Interviewer: The surface in question is a patch of strands and loops on a bacterial transcription activator effector binding domain-containing protein from Tistrella, and the binder covering it is a nanobody.

The target is: MTDIATPPPGFSRCRSGGFAVTGLAAIVSNDDPDAIGALWGRWFAERPLEGRPCAEAATFAVYDRYQGDHSAPFRLTIGRVLVPGLAVPDGLIRIDLAAADFLVLQTAGPQPAALAAGWARIWQTLPDRAFRADFDRWPDAEPDRADIHVELRA

The starting nanobody is: EVQLVESGGGVVQPGGSLRLSCAASGFTLSSYDMYWYRQAAGIERELIAAIDRDGDIYYVDSVKGRFTISRDNSENTMYLQMNSLRAEDTGLYYCARLEVEYDDSGFLSGYFISWGQGTLVTVSS

Predicted complex (target, then binder):
């Protein structure tokens, strides 16, 4: 069991106060990476939040609604944190991420390979994950950086 | 201490104009993304206009073409020029500063909005 008070090497600890992501969503699985790629493809092609004011200069990939462990289907939402009081555009959803503690793994380098390596390490080394909601944070200013946020069971 | 003070509200006939001001203290207004919200009785505050730190401007469709957001950095003040006012524009108008909160390690922990006290705009015949 991994203790969030003493993170594994390369991880740090973060307390999130809660926030909302608005974006494109699909049910996907790690066994079908083409479905994951297709959702990202839609995100970049459709640019569904272009021009909307955002609270964070980053794109988020949120993983929730897990049907089991990492090998089972889950919902992927690709989106942004909009300023409060904006309507959710047609065809998008809003998900509210509750306040929680996360282990954070920063990945850097050629993407998506660096992110994929980070997740593979998580699957191999963090057996007591909560499987509630996890996310990647992709800062706008650093296209080679993505920060994986994973929730462990209390 | 961060403070936002709205002024310029009042009673106006439909088709009229008002100019709202938001005086900021405790921070440099042009270093932050700034917003105008309004609140009609019995509903949640809605975003109506934004100006970011780079000067890029956003309006919701219901005010686009009628309202103009601007700022005067030398006065540390943001403005909302409201023209062609309609009855549905009646409400309390707030300026706001949005801030992303980070934990001690520099990772996202949430966000926070600083509000003014609001200024009342009434559009009535």
């Amino acid at each position: 069991m991994t203790d969030i008070a003493t993170p594994p090497p390369g991880f740090s600890r973060c307390r999130s106060g809660g926030f909302a992501v608005t974006g494109l969503a699909a049910i996907v699985s790690n066994d079908d990476p083409d479905a994951i790629g297709a959702l990202w493809g839609r995100w970049f092609a459709e640019r569904p939040l272009e021009g909307r004011p955002c609270a964070e200069a980053a794109t988020f990939a949120v993983y929730d609604r897990y049907q089991g462990d990492h090998s089972a289907p889950f919902r992927l939402t690709i989106g942004r944190v909009l300023v409060p009081g904006l309507a959710v555009p047609d065809g998008l959803i809003r998900i509210d991420l509750a306040a929680a503690d996360f282990l954070v793994l920063q990945t850097a380098g050629p993407q998506p390979a660096a992110l994929a390596a980070g997740w593979a390490r998580i699957w191999q080394t963090l057996p007591d994950r909560a499987f509630r909601a996890d996310f990647d944070r992709w800062p706008d200013a650093e296209p080679d950086r993505a920060d994986i946020h994973v929730e462990l069971r209390a | 201490e961060v403070q936002l003070v709205e002024s310029g509200g009042g009673v106006v006939q439909p088709g009229g104009s008002l100019r709202l001001s938001c005086a900021a203290s405790g921070f440099t207004l042009s270093s932050y993304d700034m917003y105008w919200y309004r609140q009609a009785a019995g509903i949640e505050r809605e975003l109506i206009a934004a100006i970011d730190r780079d000067g890029d401007i956003y309006y919701v469709d219901s005010v686009k073409g009628r309202f103009t957001i601007s700022r005067d950095n030398s006065e540390n003040t943001m403005y909302l020029q409201m023209n062609s006012l309609r009855a549905e524009d009646t409400g309390l108008y707030y300026c706001a500063r949005l801030e992303v909160e980070y934990d001690d390690s520099g990772f996202l922990s949430g966000y926070f909005i600083s509000w003014g006290q609001g200024t009342l705009v009434t559009v009535s015949s």

How do they meet?

Designer: The structures and binding effects here are all computed, with nothing measured. Numbering runs sequentially along each chain, without an antibody scheme. The nanobody's CDR3 reaches across target Cys14, Phe19, Glu56 and Phe60, while CDR1, CDR2 and framework residues meet target loops around Pro53 and Pro84. Each mutant is built on, and compared with, the incumbent, the best design so far.

Interviewer: What happens with p.Tyr58Asp + p.Phe107Ser?

Designer: Tyr58 in CDR2 rests on target Arg52, Pro53 and Leu86, and Phe107 in CDR3 on target Cys14 and Val104. The mutant ranks far worse. No reliable pose emerges, perhaps because small polar groups replace two packed rings.

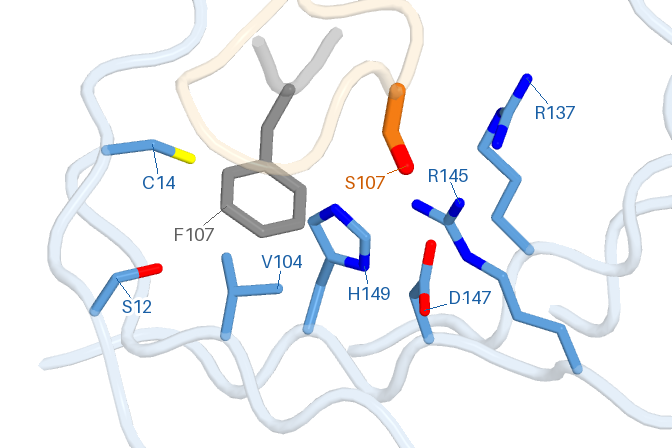
The p.Phe107Ser site, with the old side chain gray, the new one orange, and target residues including Cys14 and Val104 blue. Each close-up shows one of several predicted models, with close polar atoms joined by dashes; only those that persist from model to model count as bonds in the text.

Interviewer: And p.Leu98Tyr + p.Tyr102Trp + p.Phe107Met?

Designer: Besides Phe107, this alters CDR3's Leu98, which contacts target Ala55, Val83 and Pro84, and Tyr102, which hydrogen-bonds to target Glu56. It is predicted to be strongly deleterious. The binder's placement becomes uncertain, so contacts cannot explain why.

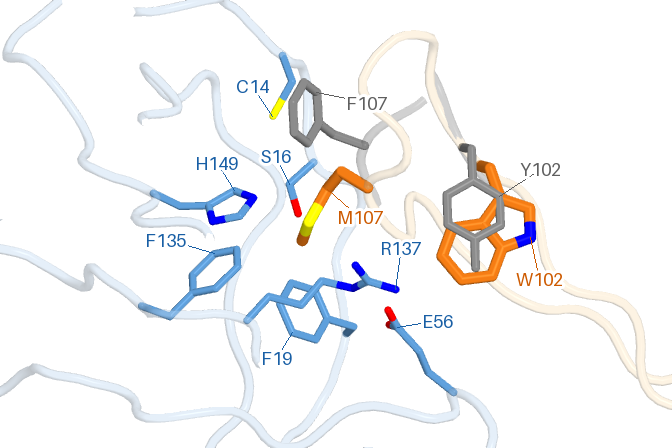
Changes p.Phe107Met + p.Tyr102Trp with target Cys14, Phe19 and Glu56.

Interviewer: What about p.Val100Pro + p.Leu108Phe + p.Tyr111Ile?

Designer: All lie in CDR3. Val100 touches target Ala55, Leu108 target Phe19 and Phe60, and Tyr111 target Phe19, Val81 and Pro84. This ranks far better and becomes the incumbent. Phe108 keeps leucine's partners and adds target Glu56, Val81 and Arg137. Pro100 only grazes the surface, and Ile111 meets target Ala55 and Val81. The broader ring at 108 plausibly fills an aromatic patch better, though no change is isolated.

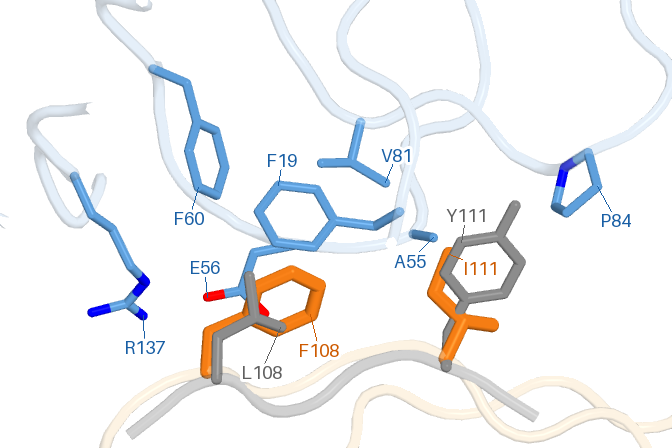
Changes p.Leu108Phe + p.Tyr111Ile with target Phe19, Phe60 and Val81.

Interviewer: How does p.Asp33Asn + p.Pro100Val + p.Phe108Ile fare?

Designer: Asp33 in CDR1 has no lasting contact, Pro100 skims target Ala55 and Glu56, and Phe108 covers that aromatic patch. Binding is predicted to weaken greatly. Asn33 stays free and Val100 meets target Ala55, but Ile108 retains only target Glu56, which binder Tyr102 releases. Branched isoleucine probably lacks the ring's reach.

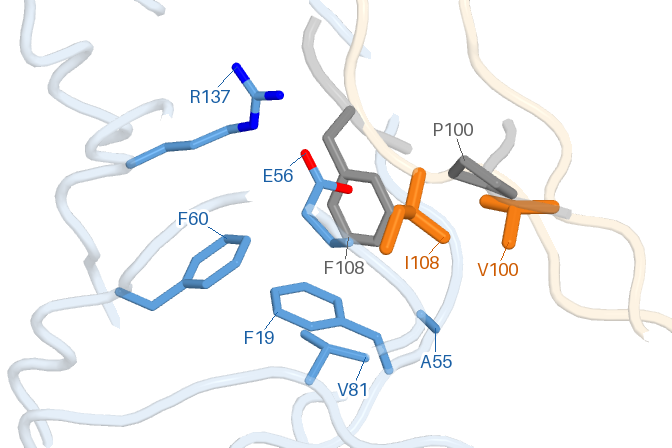
Changes p.Phe108Ile + p.Pro100Val with target Phe19, Ala55 and Glu56.

Interviewer: And p.Tyr35Phe + p.Tyr58Glu + p.Asp103Ile?

Designer: Tyr35 in CDR1 touches target Val83, Tyr58 spans target Arg52, Pro53 and Leu86, and Asp103 in CDR3 brushes target residues 13 to 15. It ranks far worse. Phe35 keeps its partner, and Ile103 takes over target Cys14 from binder Phe107. Glu58 merely grazes target Gly51, suggesting that lost ring packing is costly.

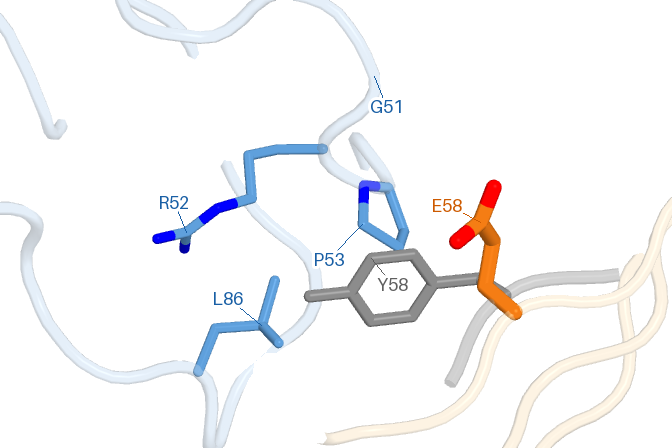
Change p.Tyr58Glu with target Gly51, Arg52, Pro53 and Leu86.

Interviewer: What of p.Pro100Val + p.Phe108Ile + p.Ser109Leu?

Designer: The lightly touching Pro100 and well-packed Phe108 change again, now with Ser109, whose backbone bonds to that of target Gly17. The prediction is strongly deleterious. Leu109 keeps that bond and Val100 meets target Ala55, but Ile108 reaches only target Glu56 and Val81. Two similar outcomes implicate the shared pair of changes.

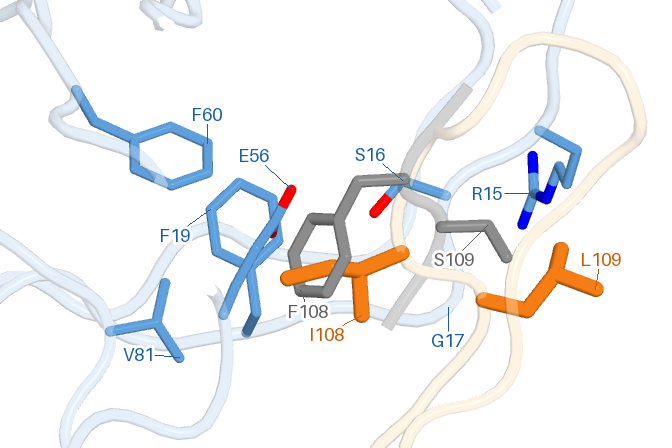
Changes p.Phe108Ile + p.Ser109Leu with target Gly17, Glu56 and Val81.

Interviewer: How about p.Tyr102Val + p.Asp103Tyr + p.Phe108Tyr?

Designer: Tyr102 holds target Glu56, Asp103 skims the strand around target Cys14, and Phe108 occupies the aromatic patch. The mutant ranks far worse. Val102 and Tyr103 find no stable partner, and Tyr108 keeps only target Glu56. Its added hydroxyl may suit that largely hydrophobic spot poorly.

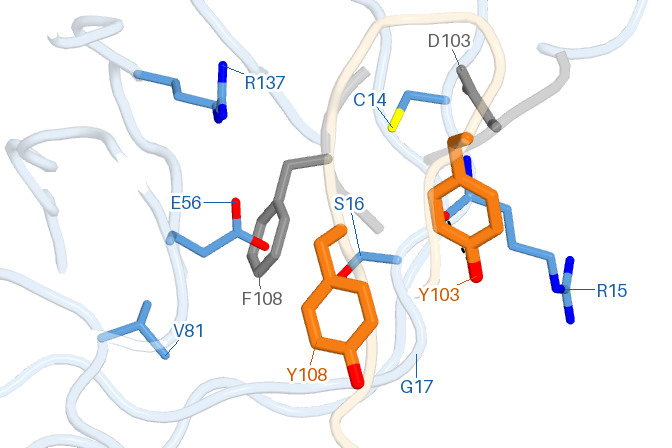
Changes p.Phe108Tyr + p.Asp103Tyr with target Cys14, Glu56 and Arg137.

Interviewer: And p.Asp103Leu + p.Phe107Arg + p.Phe108Asn?

Designer: Asp103 is peripheral, but Phe107 now lies against target Ser12, Cys14, Val104 and Asp147, next to Phe108's patch. Binding is predicted to weaken sharply. The pose shifts, leaving Leu103 free and Asn108 with just a backbone bond to target Gly17. Arg107 moves onto the aromatic patch and pairs with target Glu56, but sits near positively charged target Arg137. That apparently cannot replace two rings.

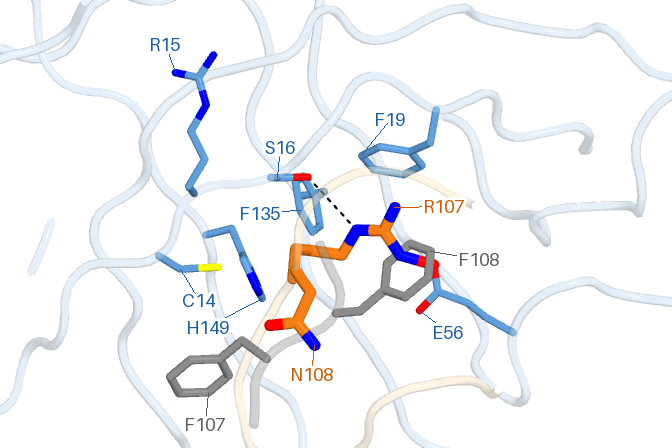
Changes p.Phe107Arg + p.Phe108Asn with target Phe19, Glu56 and Phe135.

Interviewer: What does p.Tyr102Lys + p.Asp103Tyr do?

Designer: Tyr102 both bonds to and lies against target Glu56, while Asp103 hardly engages. This ranks far worse. Tyr103 packs along target residues 14 to 16 and hydrogen-bonds to their backbone, and Lys102 forms a salt bridge with target Glu56. Repulsion from target Arg137 and the missing ring may outweigh those gains.

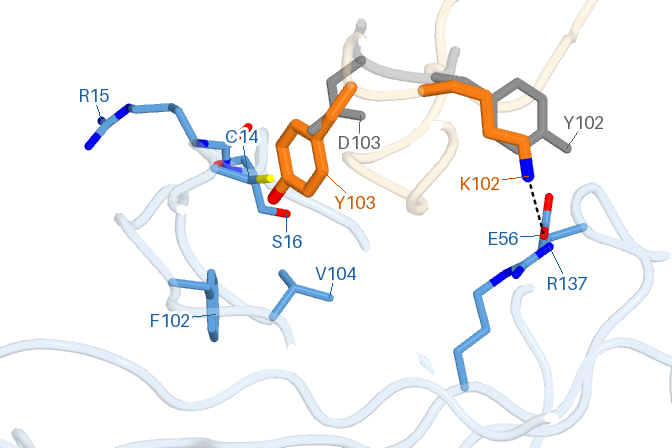
Changes p.Asp103Tyr + p.Tyr102Lys with target Arg15, Glu56 and Arg137.

Interviewer: And p.Ile57Thr + p.Ser109Thr?

Designer: Ile57 in CDR2 has no persistent contact, and Ser109 has its backbone bond to target Gly17. The pair is predicted to be beneficial and is carried forward. Thr57 remains free, Thr109 keeps the bond, and binder Phe107 loses target Cys14, so the contacts do not explain the gain.

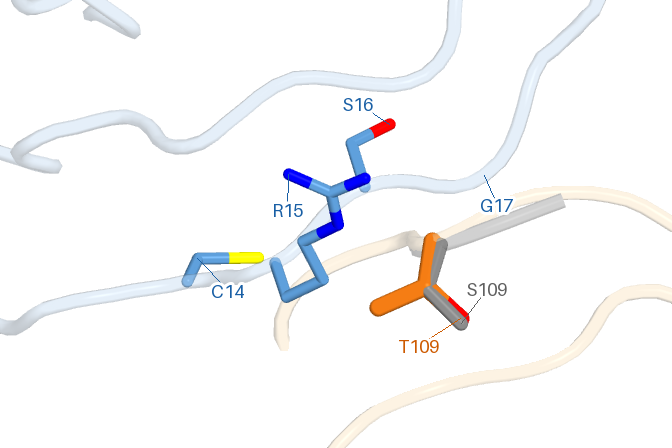
Change p.Ser109Thr with target Arg15, Ser16 and Gly17.

Interviewer: What about p.Tyr35Asp + p.Tyr102Arg + p.Asp103Gly?

Designer: Tyr35 rests on target Val83, Tyr102 holds target Glu56, and Asp103 brushes target Arg13 and Cys14. It ranks far worse. There is no dependable pose to inspect, but replacing two rings with charges while loosening the loop with glycine could be responsible.

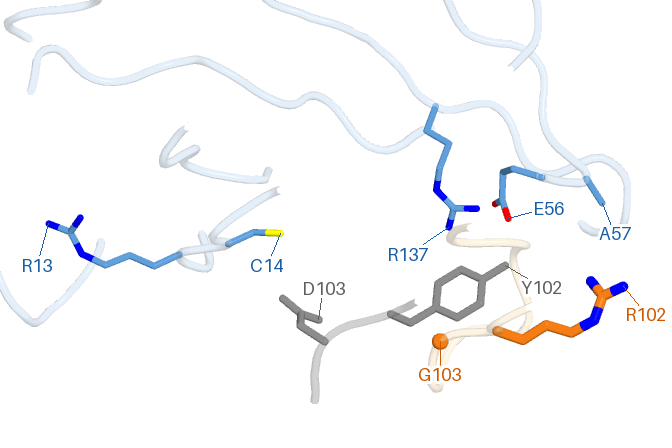
Changes p.Tyr102Arg + p.Asp103Gly, overlaid on the earlier design's pose, with target Cys14, Glu56 and Arg137.

Interviewer: How does p.Gly106Glu + p.Thr109Glu + p.Ile111Val compare?

Designer: In CDR3, Gly106 grazes target Arg145, Thr109 bonds to target Gly17, and Ile111 now touches target Ala55 and Pro84. It ranks worse. Glu106 only skims target Arg137 and Arg145, and Glu109 preserves the backbone bond. Val111 loses target Pro84, possibly because it is too short.

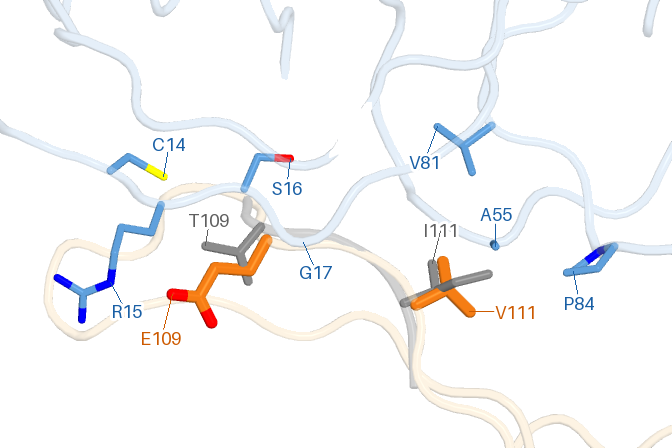
Changes p.Thr109Glu + p.Ile111Val with target Gly17, Ala55 and Pro84.

Interviewer: And p.Tyr58Leu + p.Tyr102Asn + p.Asp103Glu?

Designer: Tyr58 bridges two target loops, Tyr102 engages target Glu56, and Asp103 sits at the edge. This is predicted to be highly deleterious. Leu58 retains only target Pro53, while Asn102 and Glu103 have no lasting partners. Neither a smaller hydrophobic group nor a short polar one seems to match tyrosine's reach.

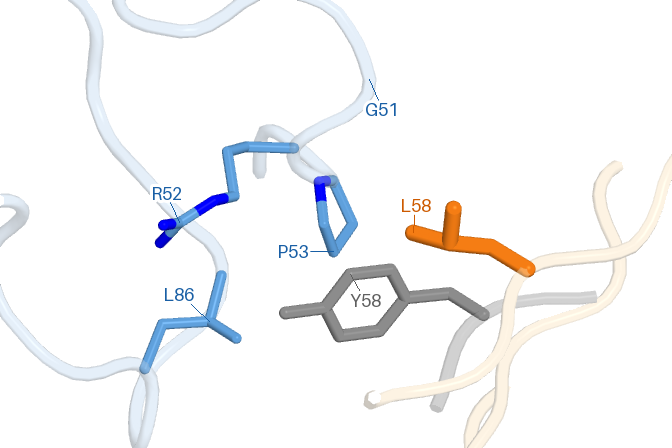
Change p.Tyr58Leu with target Arg52, Pro53 and Leu86.

Interviewer: What of p.Leu98Glu + p.Asp103Tyr + p.Thr109Asp?

Designer: Leu98 lies on target Ala55 and Pro84, Asp103 skims target Arg13 and Cys14, and Thr109 pairs with target Gly17. The mutant ranks far worse. Tyr103 hydrogen-bonds to the target backbone at Arg15 and Ser16, and Asp109 does so at Gly17, but Glu98 scarcely reaches target Val83 and Pro84. A charge probably fits badly beside those nonpolar residues.

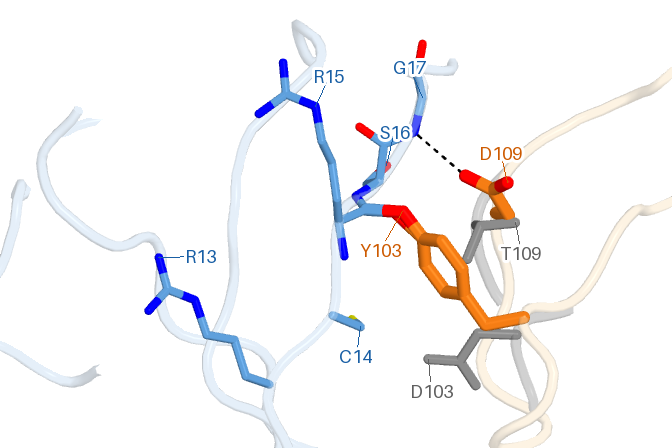
Changes p.Thr109Asp + p.Asp103Tyr with target Arg15, Ser16 and Gly17.

Interviewer: How about p.Tyr102Arg + p.Phe108Tyr?

Designer: Both old rings touch target Glu56, and Phe108 also covers target Phe19, Phe60, Val81 and Arg137. Binding is predicted to weaken greatly. Tyr108 keeps all of these but Val81. Arg102 forms a salt bridge with target Glu56 yet, like lysine, approaches target Arg137. Repulsion, the extra hydroxyl or both may be responsible.

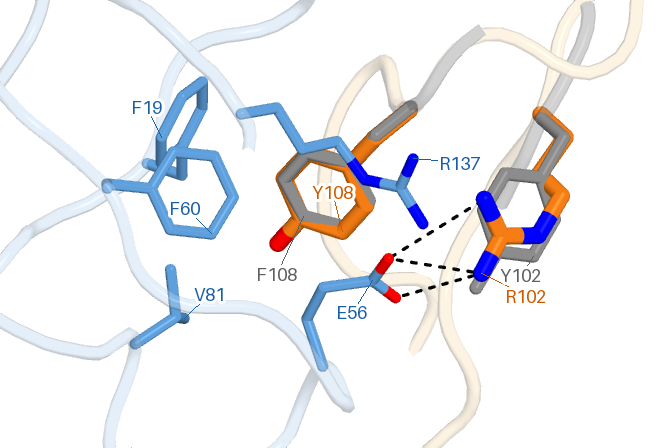
Changes p.Phe108Tyr + p.Tyr102Arg with target Phe19, Glu56 and Arg137.

Interviewer: And p.Ser105Asp + p.Ile111Tyr + p.Phe112Ser?

Designer: In CDR3, Ser105 and Phe112 lack regular partners, while Ile111 meets target Ala55 and Pro84. This is predicted to strengthen binding and becomes the incumbent. The restored Tyr111 adds target Phe19 and Val81, Asp105 grazes target Ser12, and Ser112 stays free. Binder Phe108 gives up target Val81 but gains a backbone hydrogen bond to target Ser16, while Thr109 loses its bond to target Gly17. Tyrosine's wider coverage may help, though its share cannot be separated.

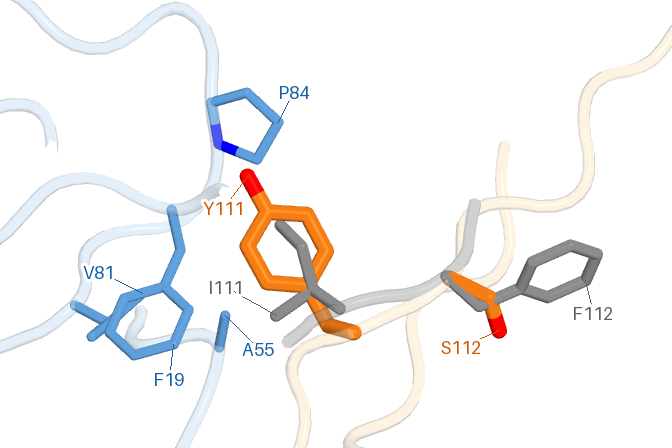
Changes p.Ile111Tyr + p.Phe112Ser with target Phe19, Ala55, Val81 and Pro84.

Interviewer: What happens with p.Pro100Tyr + p.Tyr111Val?

Designer: Pro100 brushes target Ala55 and Glu56, and Tyr111 covers target Phe19, Ala55, Val81 and Pro84. It ranks far worse. Tyr100 lies against target Ala55 and bonds to its backbone, but Val111 makes only glancing contact. Lost packing, and perhaps the loss of proline's restraint on the loop, could explain it.

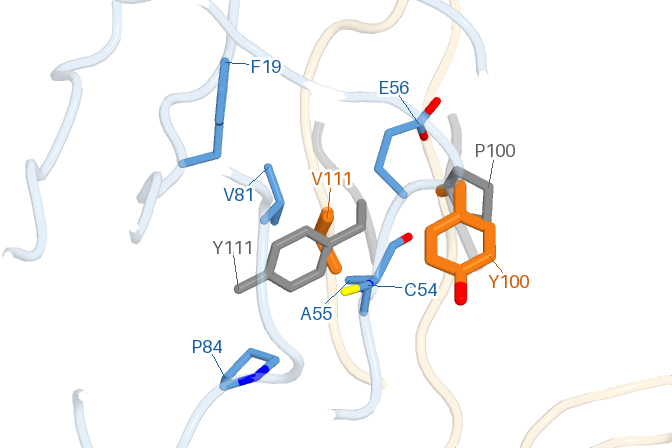
Changes p.Tyr111Val + p.Pro100Tyr with target Phe19, Ala55 and Val81.

Interviewer: Which design is best overall?

Designer: The incumbent, carrying p.Ile57Thr + p.Val100Pro + p.Ser105Asp + p.Leu108Phe + p.Ser109Thr + p.Phe112Ser. It ranks far better than the start, and its interface is predicted with confidence.

Its sequence is: EVQLVESGGGVVQPGGSLRLSCAASGFTLSSYDMYWYRQAAGIERELIAAIDRDGDTYYVDSVKGRFTISRDNSENTMYLQMNSLRAEDTGLYYCARLEPEYDDDGFFTGYSISWGQGTLVTVSS

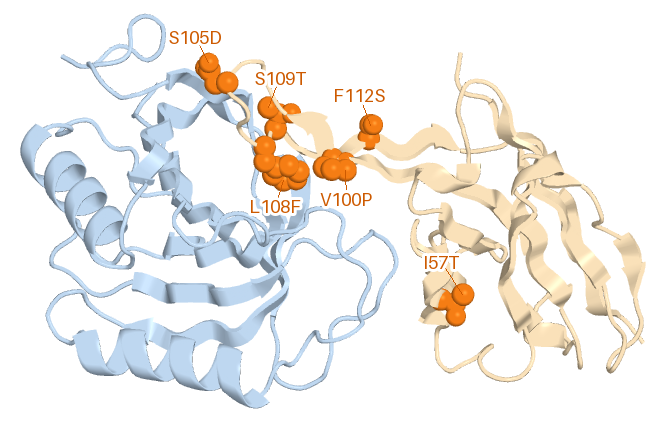
The whole final complex, with the target pale blue, the binder pale orange, and side chains that differ from the start as orange spheres.

Interviewer: So what does this target want from a binder?

Designer: The predictions favor broad aromatic packing, although the changes come in groups, so each position's role is inferred. In CDR3, they favor Phe108 on target Phe19 and Phe60, Phe107 on the strands around target Cys14 and Val104, and Tyr102 as an uncharged hydrogen-bond partner for target Glu56. Position 111 seems to want bulk, with tyrosine covering more than isoleucine or valine, and Pro100 may help shape the loop.

Around the target loop from Val83 to Leu86, they favor retaining binder Tyr35, Tyr58 and hydrophobic Leu98. Binder Tyr37, Leu47 and Ile113 also pack there, but are never varied.

They disfavor giving up the rings at 58, 102 and 107, putting isoleucine, asparagine or even tyrosine at 108, placing an acid at 58 or 98, and bringing a positive charge at 102 near target Arg137. In these mutants, a new salt bridge or extra hydrogen bonds from positions 100 and 103 do not make up for lost packing.